# A nanobody against Methanofollis acylphosphatase

Target, acylphosphatase from Methanofollis (possibly one domain of the protein): MTGVHRIEMGVNGRVQGVGYRSFVAGCAARTGVSGYVRNLPDGTVEIVAEGDAADLATFLDAVEAQDEPVISVEGITISLTEPTGEFTGFDARFGDRKEEIFKRSMLALDLMKEVLKTEENLLAEQKKTNKLLEEILKIRQQ

Starting binder, a 113-residue nanobody: QVQLQESGGGLVQAGGSLRLSCAASGNERPIRVMGWYRQAPGKEREFVAAITGDRVTFYADSVKGRFTISRDNAKNTVYLQMNSLKPEDTAVYYCASANRKYWGQGTQVTVSS

This is the structural model for those sequences.
Amino acid sequence: MTGVHRIEMGVNGRVQGVGYRSFVAGCAARTGVSGYVRNLPDGTVEIVAEGDAADLATFLDAVEAQDEPVISVEGITISLTEPTGEFTGFDARFGDRKEEIFKRSMLALDLMKEVLKTEENLLAEQKKTNKLLEEILKIRQQ
Amino acid sequence: QVQLQESGGGLVQAGGSLRLSCAASGNERPIRVMGWYRQAPGKEREFVAAITGDRVTFYADSVKGRFTISRDNAKNTVYLQMNSLKPEDTAVYYCASANRKYWGQGTQVTVSS
Repeated sequence: MTGVHRIEMGVNGRVQGVGYRSFVAGCAARTGVSGYVRNLPDGTVEIVAEGDAADLATFLDAVEAQDEPVISVEGITISLTEPTGEFTGFDARFGDRKEEIFKRSMLALDLMKEVLKTEENLLAEQKKTNKLLEEILKIRQQ
Repeated sequence: QVQLQESGGGLVQAGGSLRLSCAASGNERPIRVMGWYRQAPGKEREFVAAITGDRVTFYADSVKGRFTISRDNAKNTVYLQMNSLKPEDTAVYYCASANRKYWGQGTQVTVSS
């Protein structure tokens, strides 16, 4: 097929259980590439995409997710392969639901820990403020 | 501040060759995918070629087999070797990141018949 290219990608980093597949599907929608994204058992994400050269170049840059706060792409391996024309759209493939839920639960607990630490710091500052106000009130009653 | 600077444009006869260079500076993180676009008078800017940090390449059909994109990561520079030039290749050539966030000023390539 003239003008159609195919890339196969392996993505490593904090890329499972963090919304990366949905993010990649969004990148595909904006660029018009077809293919799929899925989690692999080794913790990486596989992406296969077909489209014209300009769209694939834009897509490849976008899936690095550089502006995302939770997703962390540490590396991408890329293979240029012969296009098959097998895809009619872009499919975000989900695997075993129990494994997916567990990974999301562990991340949620980590993020909750960060929030709770921030709240503890805010509470400590509030206690300091209240103590200062009590001292001010004692001075005024003199 | 990321800056892209093209060089190597000029006037050449049909069948000739030119080599364009694009030097990147000011980037705190690697620009993973770099490319070349061109704009002929009265036409929209069109994709020419792109290259990844791992040196995977993409070409528009109109230049495939005639143009070669390459990069030197140590020099933070991308090159476009243009062979077998045709009058239809006449355009301003722009270096850009693949997300089109950063653009150079452009360099004129003119191919006479």

Residues are numbered sequentially along each chain, without an antibody numbering scheme. The site combines a target helix, running through A53, A57, L60, D61 and E64, with neighbouring strands bearing I7, I76, I78 and L80. A loop just beyond the helix presents Q66 and D67. The binder's CDR1 lies near the end of the helix and this loop, CDR2 spans helix and strands, and CDR3 and framework F47 meet the helix.

All structures here are computed, and every change in binding is a model's judgement of a predicted interface, with nothing measured.

## 1. T52V/Y59N

T52V/Y59N likely makes a poorer binder than the starting design. In CDR2, T52 rests against target L60, while Y59 only grazes target H5 and A53. The variant has no reliable pose, so the contacts cannot tell us which substitution is responsible. We keep the starting design.

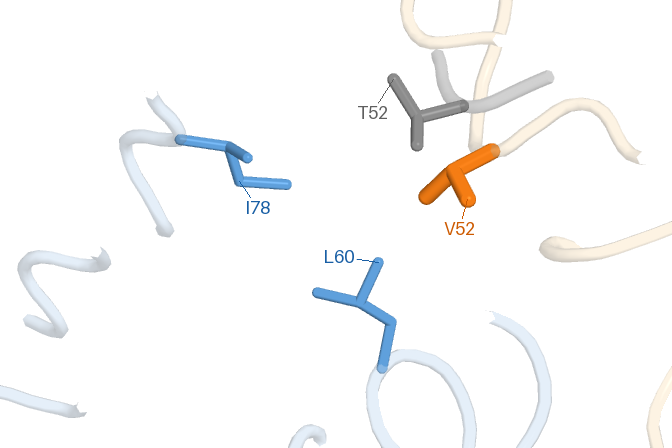
T52V near target L60 and I78, with the old side chain gray, the new one orange and target residues blue. Only one of the repeated predictions is pictured each time, with dashes for its possible hydrogen bonds; the text goes by what most predictions agree on, which may be fewer bonds.

## 2. A98S

Predicted binding holds with A98S. This CDR3 alanine touches target A57 and hydrogen-bonds through its backbone to T58. Serine keeps that bond and trades A57 for contact and a hydrogen bond with target D61. The exchange appears even, and alanine stays.

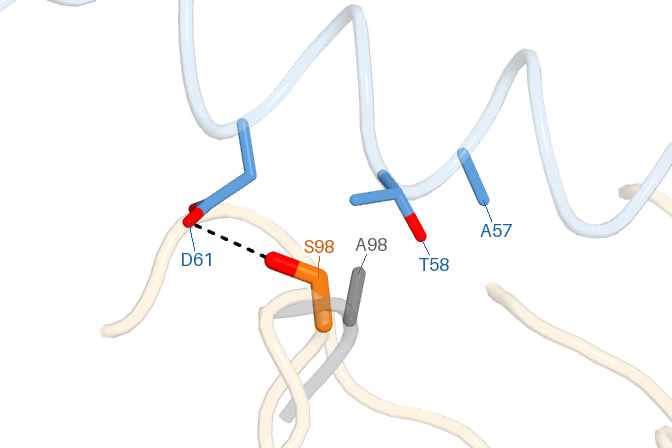
A98S beside target A57, T58 and D61.

## 3. R32V

Carrying R32V, the binder is predicted to be essentially unchanged in binding. R32, in CDR1, forms a salt bridge with target E64; valine still leans on E64 but cannot pair with its charge. The bridge seems to be worth little, as is common where water competes for charged groups. R32 stays.

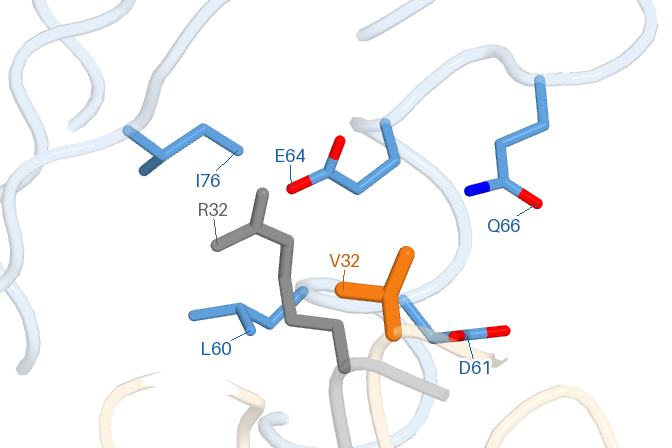
R32V among target L60, D61, E64, Q66 and I76.

## 4. F58N

Against the starting design, F58N is probably a much weaker binder. The CDR2 phenylalanine sits among target I7, A53, L56 and A57, a hydrophobic patch where helix meets strand. With asparagine, no convincing pose emerges. A small polar amide presumably cannot replace the ring's nonpolar surface, and F58 is retained.

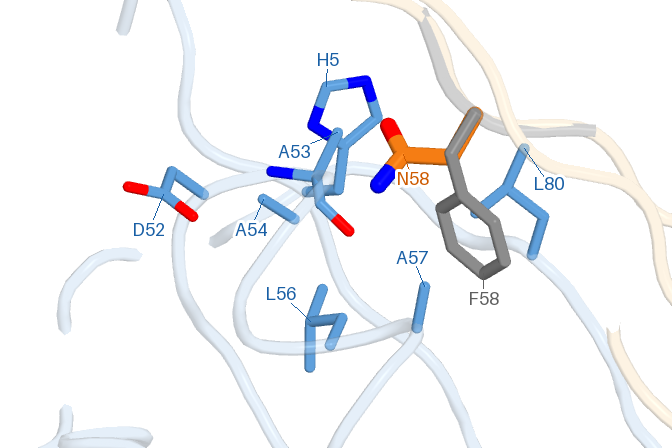
F58N laid onto the earlier design's pose, near target A53, L56, A57 and L80.

## 5. N99S

N99S likely gives a better binder than the starting design. Both asparagine and serine make only glancing contact with target D61 from CDR3, so the contacts do not explain the gain. The smaller side chain may let the loop settle more comfortably against the helix. This becomes the best design so far, and S99 is carried forward.

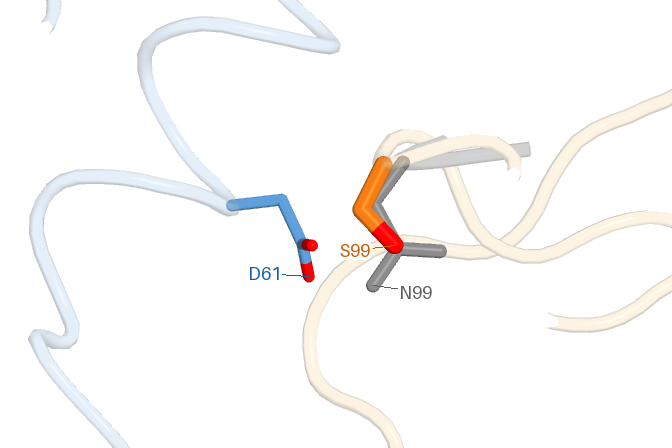
N99S next to target D61.

## 6. V33Y/F58D

Predicted binding worsens sharply with V33Y/F58D. V33, in CDR1, fits against target A57, L60 and D61, while F58 now covers I7, A53, A57, L60 and L80. The variant cannot be placed with confidence and is dropped. Burying a carboxylate in the hydrophobic patch should be costly, consistent with F58N, but tyrosine might also crowd the helix, and we cannot separate the two.

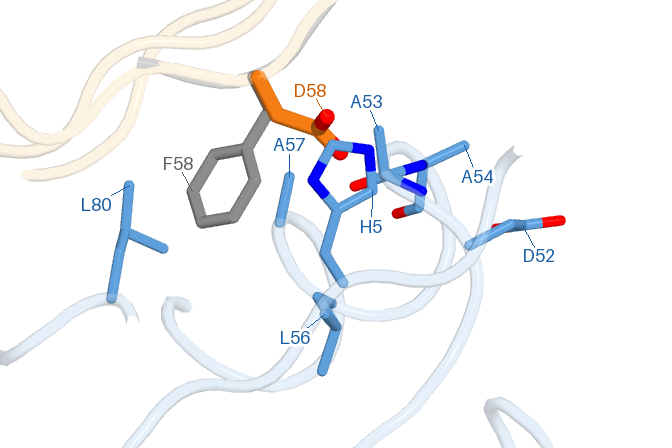
F58D laid onto the earlier design's pose, near target A53, L56, A57 and L80.

## 7. A98V/S99A

With A98V/S99A, the binder is expected to match the best design so far. Valine gives up A98's contact with target A57 and its backbone bond to T58, merely brushing D61. Meanwhile A99 lies against target D61 and A62 and makes a backbone hydrogen bond to D61, and binder F47 picks up A57. Losses and gains seem to cancel, and neither substitution is kept.

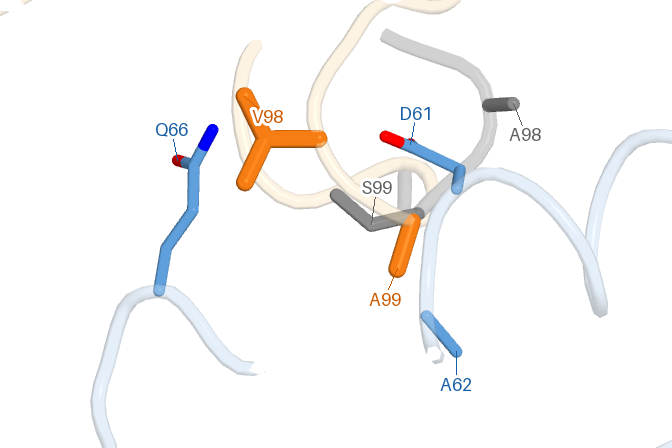
A98V/S99A near target D61, A62 and Q66, with the old binder laid onto the new pose.

## 8. V56T

Compared with the best design so far, V56T is probably an equally good binder. V56, in CDR2, lies on the target's strand residues I78 and L80. Threonine has nearly the same branched shape and keeps both contacts, suggesting that a hydroxyl is tolerable when the shape is preserved. Valine stays.

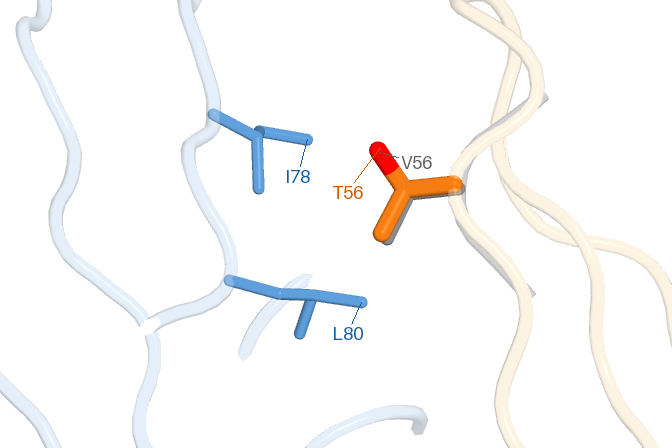
V56T against target I78 and L80.

## 9. V56R

V56R likely makes a far poorer binder than the best design so far. Valine's fit against target I78 and L80 gives way to a complex with no dependable pose. Since threonine is tolerated, the trouble is probably arginine's length, its charge or both, on a surface suited to compact, uncharged groups. The substitution is discarded.

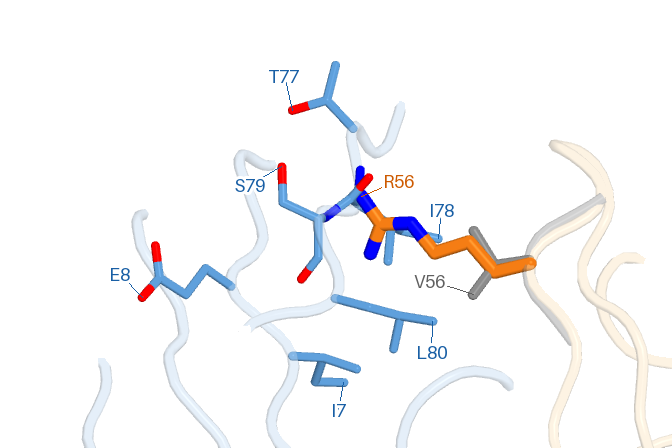
V56R laid onto the earlier design's pose, near target I7, E8, I78 and L80.

## 10. R29H

Modelled binding holds with R29H. In the starting complex this CDR1 arginine hydrogen-bonds to target Q66 and forms a salt bridge with D67, but in the best design so far it only skims Q66. Histidine does the same, so there is apparently little to lose, and R29 stays.

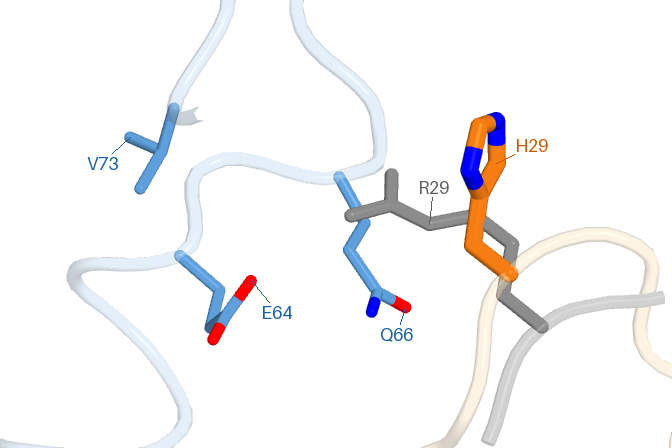
R29H near target E64, Q66 and V73.

## 11. R29T

Carrying R29T, the binder again shows no real change in predicted binding. Threonine, like arginine, makes marginal contact with target Q66. With such different side chains interchangeable, position 29 looks peripheral in this pose. We keep arginine.

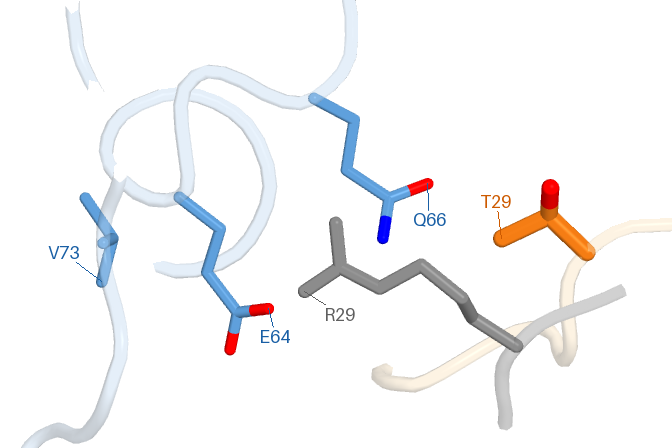
R29T near target E64, Q66 and V73.

## 12. T57S

The T57S variant probably binds as well as the best design so far. Although it lies between V56 and F58 in CDR2, T57 scarcely reaches target L80, and the same goes for serine. The lost methyl group seems to do little at the interface. T57 remains.

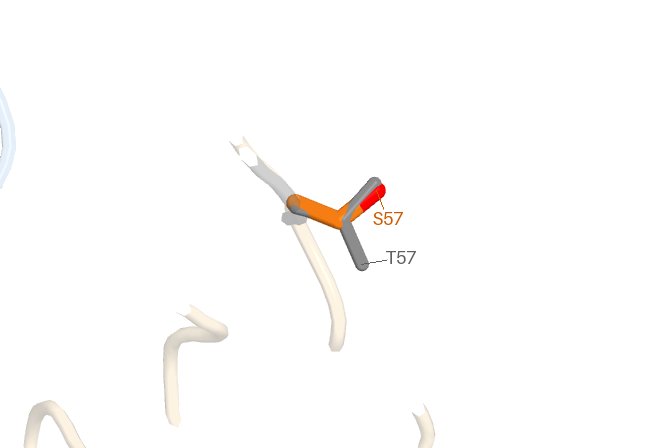
T57S, with no target residue close enough to be drawn.

## 13. V33Y/S99Y

V33Y/S99Y likely yields a poorer binder than the best design so far. V33 nestles against target A57, L60 and D61, and S99 is just within reach of D61. With tyrosine at both positions the pose becomes uncertain, plausibly because there is too little room along the helix. Both variants containing V33Y fare worse, but neither tests it alone. This pair is dropped.

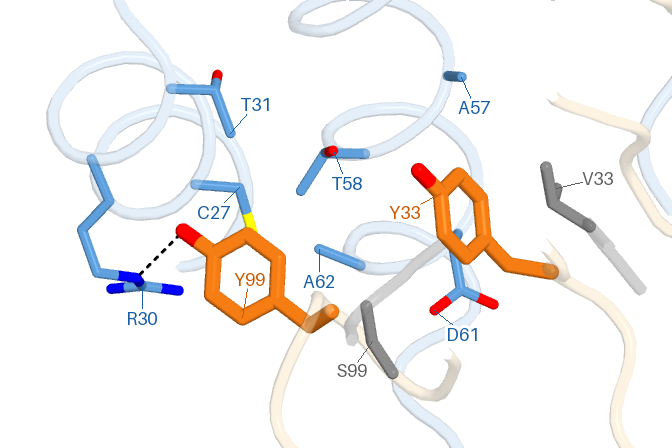
V33Y/S99Y near target C27, R30, T31, A57, T58, D61 and A62.

## 14. R32Y

Predicted binding improves greatly with R32Y. Tyrosine gives up the salt bridge but stays against target E64 and also reaches I76 on the strand. Elsewhere, binder P30 and V33 gain backbone hydrogen bonds to target Q66 and D61 respectively, and S99 draws closer to D61.

Valine also removes the charge, with no predicted benefit, so the gain probably comes from the ring spanning helix and strand and seating CDR1 more closely. Y32 joins S99 in the best design so far.

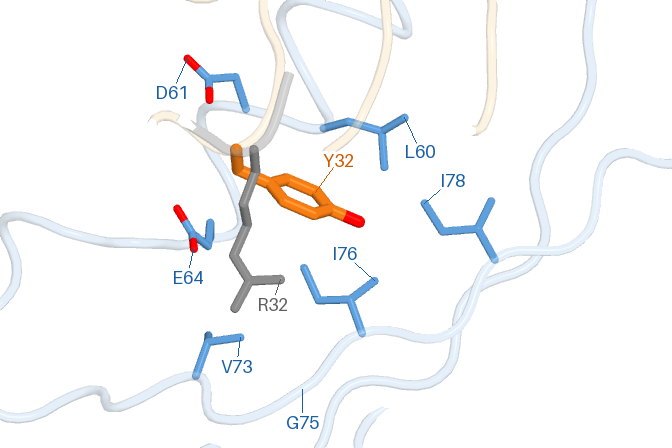
R32Y among target L60, D61, E64, V73, I76 and I78.

## 15. D54E/R100K

Carrying D54E/R100K, the binder is predicted to bind better than the best design so far. In CDR2, D54 hardly meets target I76 and I78, whereas the longer glutamate lies against both, although binder V56 loses its contact with I78. In CDR3, R100 grazes target A54 and T58, and lysine grazes only T58. Glutamate's extra methylene is a plausible source of the gain, but neither substitution is tested alone. Both are kept.

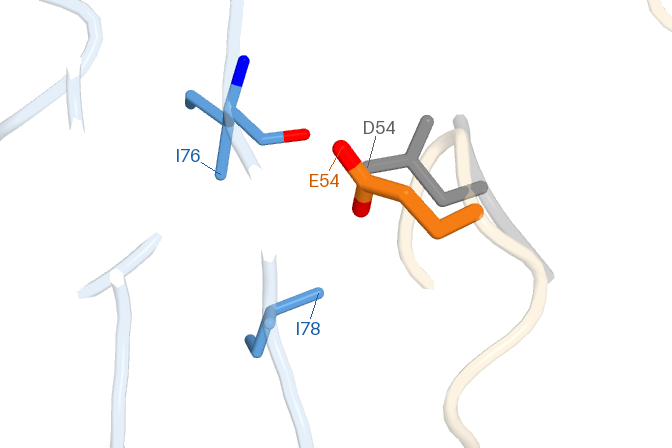
D54E beside target I76 and I78.

## The final design

The best design overall carries R32Y/D54E/N99S/R100K: QVQLQESGGGLVQAGGSLRLSCAASGNERPIYVMGWYRQAPGKEREFVAAITGERVTFYADSVKGRFTISRDNAKNTVYLQMNSLKPEDTAVYYCASASKKYWGQGTQVTVSS

It is predicted to bind far better than the starting design, with a confidently modelled interface. In this complex Y32 also touches target L60, S99 hydrogen-bonds to target D61, and binder R29 and K101 form salt bridges with target E64 and D67 respectively.

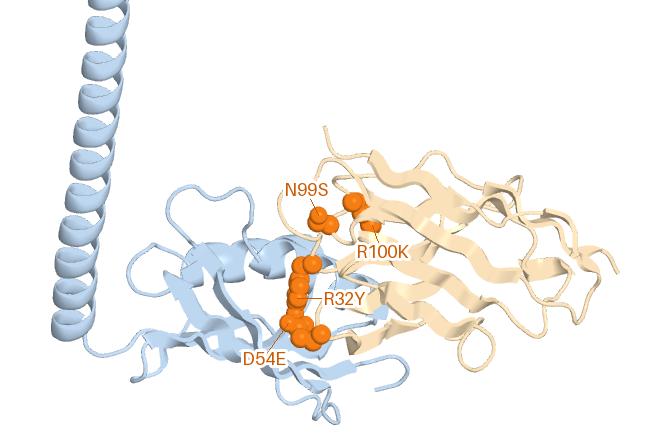
The whole final complex, with the target pale blue, the binder pale orange and the side chains that differ from the start as orange spheres.

## What this target wants

The predictions favor covering the hydrophobic seam between the target's helix and strands. That means phenylalanine at binder position 58, over target I7, A53, L56, L60 and L80, and tyrosine at 32, reaching from target L60 and E64 to I76. Position 56 suits a compact branched residue, valine or threonine, against target L80.

Along the helix, the favored design keeps V33 and small residues at 98 and 99, with backbone hydrogen bonds to target T58 and D61. Serine is preferred to asparagine at 99, and E54 with K100 is favored as a pair. Positions 29 and 57 appear tolerant of the substitutions tried, and the original salt bridge from R32 looks dispensable.

The predictions argue most clearly against a small polar residue at 58 and arginine at 56. Aspartate at 58, tyrosine at 33 or 99, and T52V/Y59N also warrant caution, though the evidence against them comes only from paired substitutions.